# Fitting a helical minibinder to a phage head-tail adaptor

How do you cover exposed aromatic rings when charged side chains lie all around them? Burying a ring is usually favorable, but taking water from a charge costs energy unless a polar partner replaces it. That is the problem posed by our target, an SPP1 family predicted phage head-tail adaptor from Bacillales.

Here is the target: MKTFDHQVQLIGLIEDTDESGFPTEEEQAKEPIFANQISVRSSEFWQAKQSGVKLDLVFEVHSFEYFGEEKLLFEGKEYKIERTYNKGDLTEMYCSRRDVDHGA

And here is our starting minibinder, 78 residues long: SNEMIKQYSELIKDFEKVETLEDLQEAIEKMDKVPFGEFEQYKRVVLQNAKLAKNPKQVQQVKDAAIQILEWAIRQLQ

Co-folded model of the target and the binder:
Amino acid sequence: MKTFDHQVQLIGLIEDTDESGFPTEEEQAKEPIFANQISVRSSEFWQAKQSGVKLDLVFEVHSFEYFGEEKLLFEGKEYKIERTYNKGDLTEMYCSRRDVDHGA
Amino acid sequence: SNEMIKQYSELIKDFEKVETLEDLQEAIEKMDKVPFGEFEQYKRVVLQNAKLAKNPKQVQQVKDAAIQILEWAIRQLQ
Repeated sequence: MKTFDHQVQLIGLIEDTDESGFPTEEEQAKEPIFANQISVRSSEFWQAKQSGVKLDLVFEVHSFEYFGEEKLLFEGKEYKIERTYNKGDLTEMYCSRRDVDHGA
Repeated sequence: SNEMIKQYSELIKDFEKVETLEDLQEAIEKMDKVPFGEFEQYKRVVLQNAKLAKNPKQVQQVKDAAIQILEWAIRQLQ
């Protein structure tokens, strides 16, 4: 049974202006949405690892909640969305976090 | 739940006409007035992303999501 007990914030782009009136674009976390945390399947873990990616978490949301974002926040930590899998009504987001890659 | 299906179907028609940001806001105002009952959380997703939409691509994304949510909700009631 899927309960959608977790919250994530997808990271969107926000257009703004600086103090001099010049346009800027910056990342900003959207309001939280509910998500279901599911296990990384063994086949997907090893496939990603062979490509140099360590998957940490998988979140499932309704497909209409996913707008193509490349990152999300979960429990105050930023995760890169490495790939998605659209199952119809639901979309799985395969996420990674790397301690040494915070500046990239 | 025939009344809810009617209201959602009317909203789909409203969203299908959306092309500009102004069109989107008009459709959103109508959607906001329709109670969604058990689907209220999905209505909020549309409203939230409509507040963030600023360019034609974003308008199209919110339009598509609104129609998908409405069609999905109708399927749940049938």

Every structure and every change in binding here is a computed prediction, unconfirmed by measurement.

Binder helices 3 and 4 face the target's F64 and F67, with its K30, E31, H62, E65 and D89 nearby. Swaps are always in the binder, and we compare each variant with the baseline, the best design so far. Only an improvement is carried forward.

## The contact with target K30 and F67

We begin with N49T on helix 3, where the asparagine hydrogen-bonds to target K30 and rests against F67. The resulting binder is predicted to hold about as tightly as the baseline. Threonine keeps both contacts, although binder Q61 leaves target F67. Another small polar residue can apparently do this job.

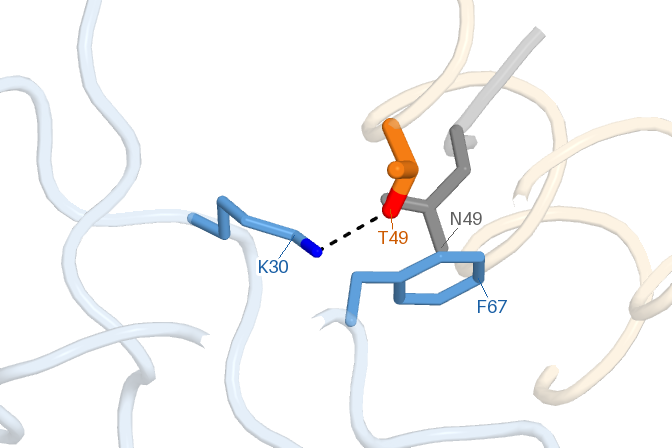
N49T beside target K30 and F67, with the old side chain gray, the new one orange and the target's residues blue. The close-ups each come from a single predicted structure, whose polar contacts are dashed; the text goes by what most predictions agree on, which may be fewer bonds.

N49I+W72Y replaces the same asparagine along with a helix 4 tryptophan that grazes target H62 and D89. The pair leaves us with a weaker predicted binder, and no reliable placement on the target. Isoleucine's side chain cannot hydrogen-bond, which may matter, but either swap could be responsible.

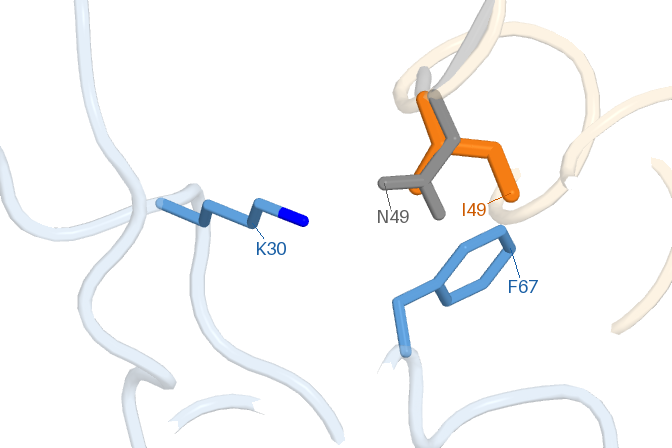
N49I laid onto the earlier design's pose, with target K30 and F67.

N49Y+Q68V again changes the partner of target K30 and F67, together with a helix 4 glutamine that brushes target F64. Per the model, binding moves downward. The new geometry is uncertain. Tyrosine may be too long for this spot, though we cannot separate its effect from the valine's.

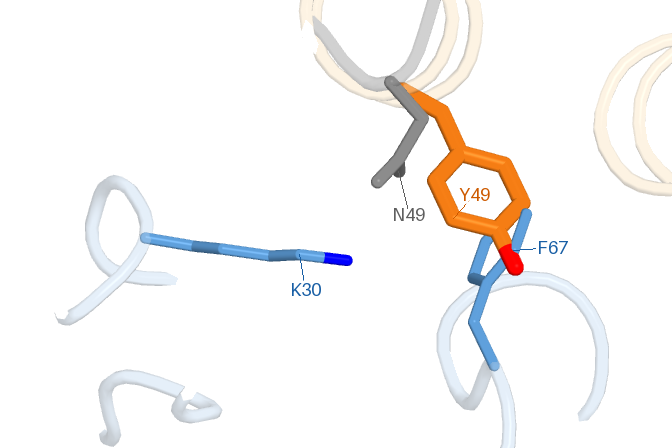
N49Y superimposed on the earlier design's pose, near target K30 and F67.

## Around target F64

Y42L changes a helix 3 tyrosine that hydrogen-bonds to target H62 and lies against both H62 and F64. The modelled interface binds far better, and this becomes our baseline.

Leucine itself only skims target F64 and E65. Elsewhere, binder Q41 gains a hydrogen bond to the backbone of target P32, binder R44 forms a salt bridge with target E31, and binder V45 shifts from target E65 to F67. Binder R75 loses its salt bridge to target D89. The benefit may come from the whole interface settling differently.

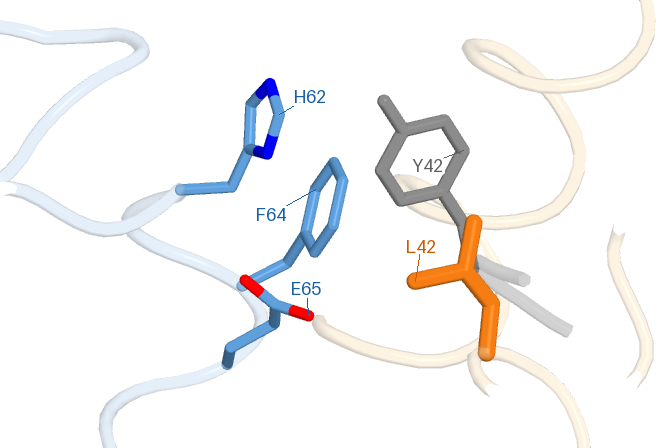
Y42L with target H62, F64 and E65.

Now take A27V+Q68M. The alanine, on helix 2, has no lasting contact with the target, while the glutamine now leans on target F64. The result is a far looser predicted binder, with no dependable bound structure. Valine might disturb the binder's own fold, but the contacts offer no explanation.

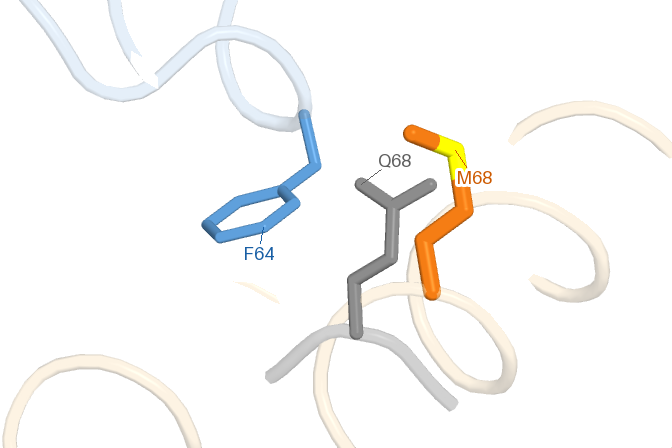
Q68M next to target F64.

R44I+I69L replaces the helix 3 arginine paired with target E31 and a helix 4 isoleucine touching target F64. This leaves the binder stronger in the prediction, so we keep both swaps.

L69 still meets target F64, while I44 makes no persistent contact. Binder L42 settles against target H62 and F64, and binder V45 trades target F67 for I33. Binder Q41 and Q48 lose their contacts with target P32 and K30, respectively. Better nonpolar packing may outweigh the lost salt bridge, though neither swap is tested alone.

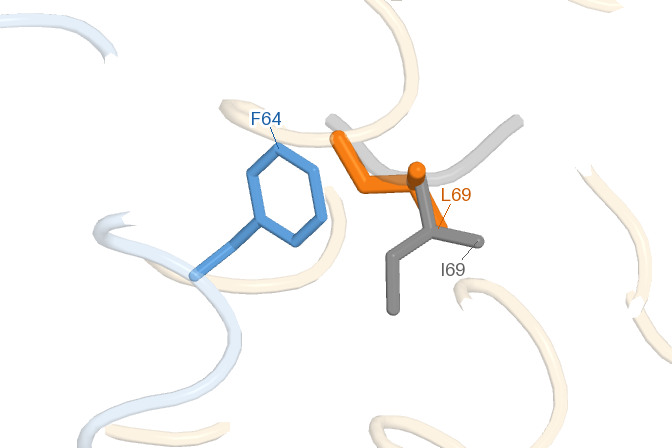
I69L next to target F64.

A65Y puts a large ring on helix 4, where alanine nestles against target F64 and F67. Computed binding moves sharply downward. The model cannot settle on a complex, and a plausible reading is that the rigid ring has no room here.

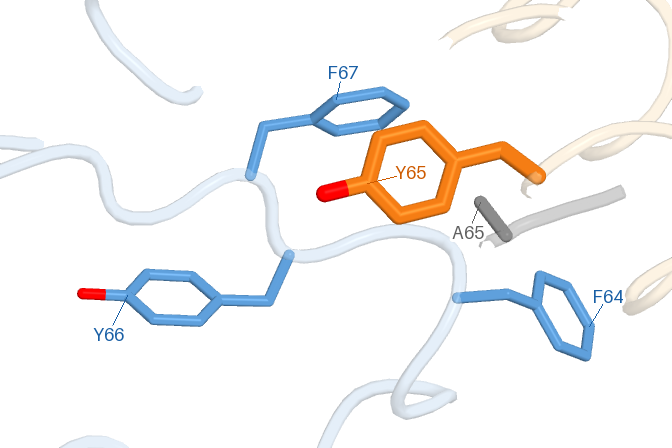
A65Y among target F64, Y66 and F67.

Consider L42G+L52D+R75G. In this baseline, binder L42 touches target H62, F64 and E65, helix 3's L52 touches target I14 and K30, and helix 4's R75 again pairs with target D89. This interface is predicted to bind worse. G42 only grazes target F64, D52 just reaches target Q28, and G75 has no steady partner. Binder V45 also leaves target I33. The cost probably reflects some mix of lost packing and lost charge pairing.

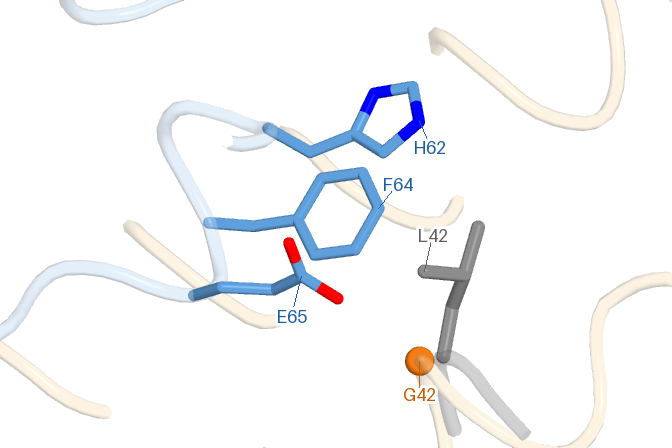
L42G with target H62, F64 and E65.

## Helix 3 and the adjoining loop

Next comes L42Y+V46I+N55H. The leucine sits against target H62, F64 and E65, the helix 3 valine brushes target F64, and the loop asparagine brushes target E15. The resulting binder is predicted to be tighter, and all three swaps enter the baseline.

Y42 covers the same residues as leucine, I46 lightly touches target F64 and F67, and H55 hydrogen-bonds to target E15. Binder V45 loses target I33, and binder L52 loses target K30. The new hydrogen bond is a tempting explanation, but it is not isolated. Nor can we credit tyrosine, which lost to leucine earlier.

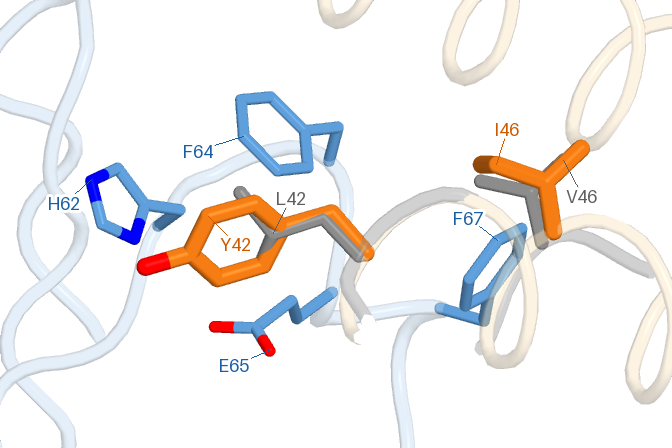
L42Y+V46I with target H62, F64, E65 and F67.

N49L exchanges the amide that meets target K30 and F67 for a hydrocarbon of similar size. It leaves a much weaker binder in the model. Leucine still touches F67 but cannot hydrogen-bond to K30. Binder K54 and Q68 also lose hydrogen bonds to the target backbone, at E15 and G88, and new contacts from binder Q41, Y42 and V45 evidently do not compensate. This suggests that position 49 needs polarity as well as fit.

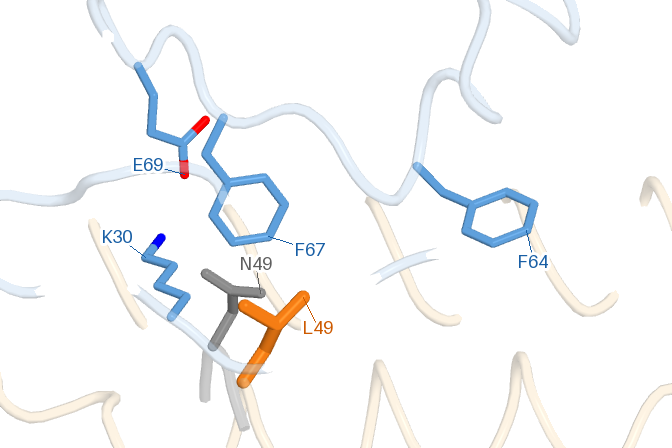
N49L with target K30, F64, F67 and E69.

Y42T shortens the side chain covering target H62, F64 and E65. Predicted binding falls steeply, and no trustworthy arrangement emerges. Since both leucine and tyrosine serve here, threonine probably offers too little reach and nonpolar surface.

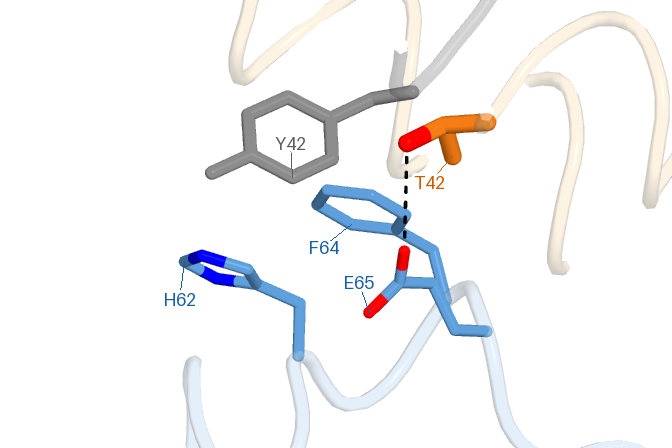
Y42T with target H62, F64 and E65.

## Helix 4 and its neighbors

L69F+R75K changes the leucine against target F64 and the arginine paired with target D89. The modelled interface binds about the same. Both replacements keep those contacts, and binder Q48 gains a hydrogen bond to the backbone of target E31. Preserving the kind of chemistry seems sufficient here.

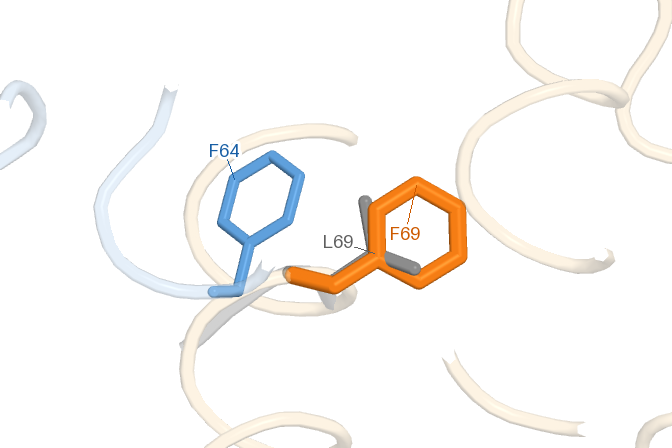
L69F next to target F64.

In A65I+Q68W+L69Y, all the original residues touch target F64. The alanine also meets target F67, and the glutamine hydrogen-bonds to the backbone of target G88. The result is a far looser predicted binder, whose position is unresolved. Enlarging these neighbors together may overcrowd the surface.

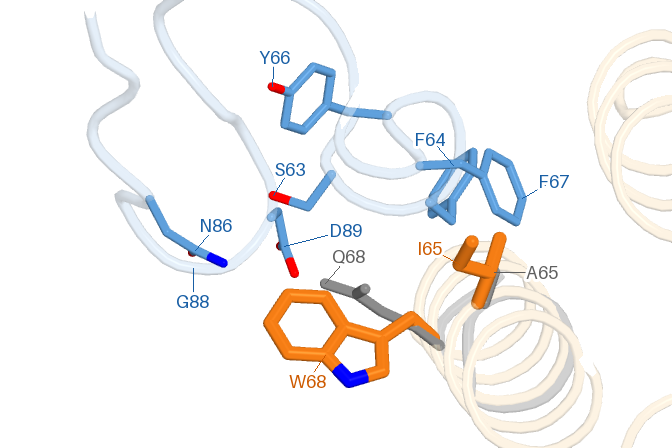
Q68W+A65I laid onto the earlier design's pose, with target residues including F64, F67 and G88.

N49L+L52Y+L69I alters the asparagine at target K30 and F67, plus the leucines on target I14 and F64, respectively. It leaves the binder much weaker by prediction, with no credible complex to inspect. N49L was costly alone and could account for this, so we learn little about its companions.

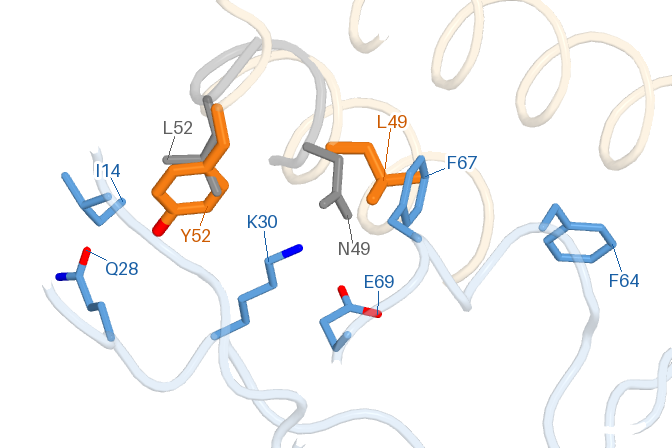
N49L+L52Y superimposed on the earlier design's pose, with target residues including I14, K30 and F67.

D14E+D23E+Q68M changes aspartates on helices 1 and 2 that have no regular target partner, and the glutamine at target F64 and G88. Per the model, binding moves neither up nor down to speak of. The glutamates stay disengaged, while methionine lies against target S63 and F64, perhaps making up for the lost hydrogen bond. That casts suspicion on A27V in the earlier pairing, although the baseline has since changed.

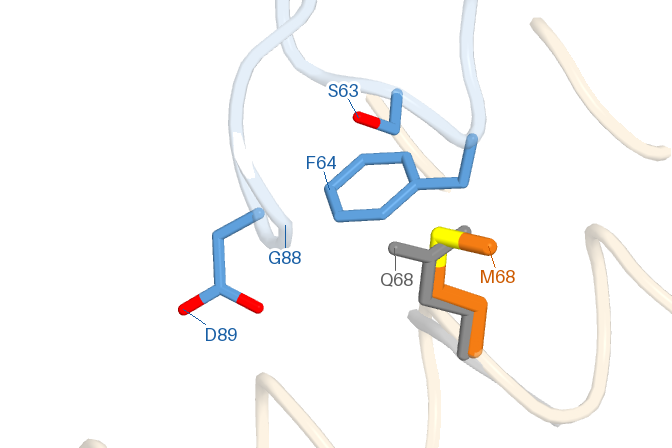
Q68M with target S63, F64, G88 and D89.

V62A+A65L shrinks a helix 4 valine that skims target F67 and enlarges the alanine against target F64 and F67. The predicted interface binds essentially no differently. Both positions keep their contacts, binder I46 and Q61 close onto target F67, and Q61 hydrogen-bonds to its backbone. So position 65 can take more than alanine, perhaps because leucine has a suitable shape or because V62A makes room.

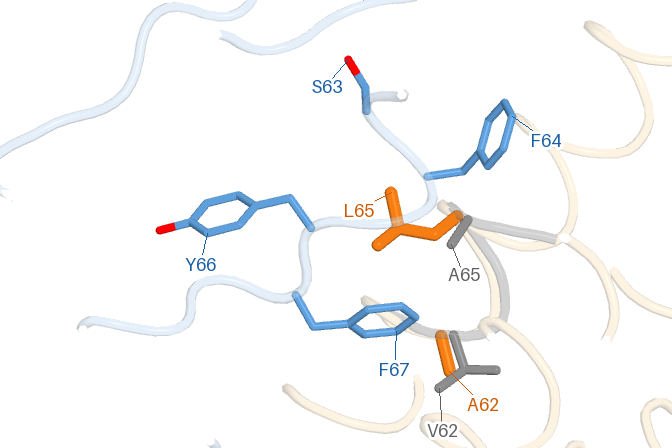
V62A+A65L with target S63, F64, Y66 and F67.

## The whole interface

The best design carries R44I+V46I+N55H+I69L, with tyrosine back at position 42. Its interface is modelled with confidence, and it is predicted to bind far better than the start.

Here is its sequence: SNEMIKQYSELIKDFEKVETLEDLQEAIEKMDKVPFGEFEQYKIVILQNAKLAKHPKQVQQVKDAAIQLLEWAIRQLQ

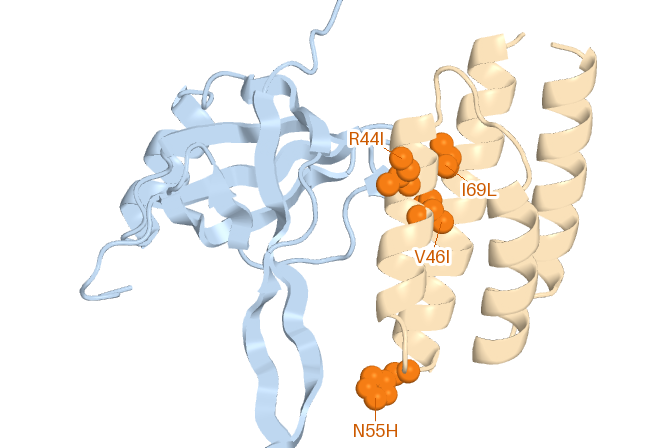
The whole final complex, with the target pale blue, the binder pale orange and the side chains that differ from the start as orange spheres.

So what does this target want? The predictions favor a fitted, largely nonpolar cover over target H62, F64 and F67. On the binder, that means leucine or tyrosine at 42, alanine at 65 (or leucine alongside V62A), leucine or phenylalanine at 69, and the retained tryptophan at 72. Position 68 accepts glutamine or methionine. Binder V45, Q48 and L52 extend the contact to target E65, E31 and I14, respectively.

Around that cover, the predictions favor polar partners, most clearly a small hydrogen-bonding residue at binder 49 for target K30. With less direct evidence, they also favor binder K54 and H55 at target E15, and a positive charge at binder 75 for target D89. They argue against a nonpolar residue at 49, a small one at 42, tyrosine at 65, and enlarging 65, 68 and 69 all at once.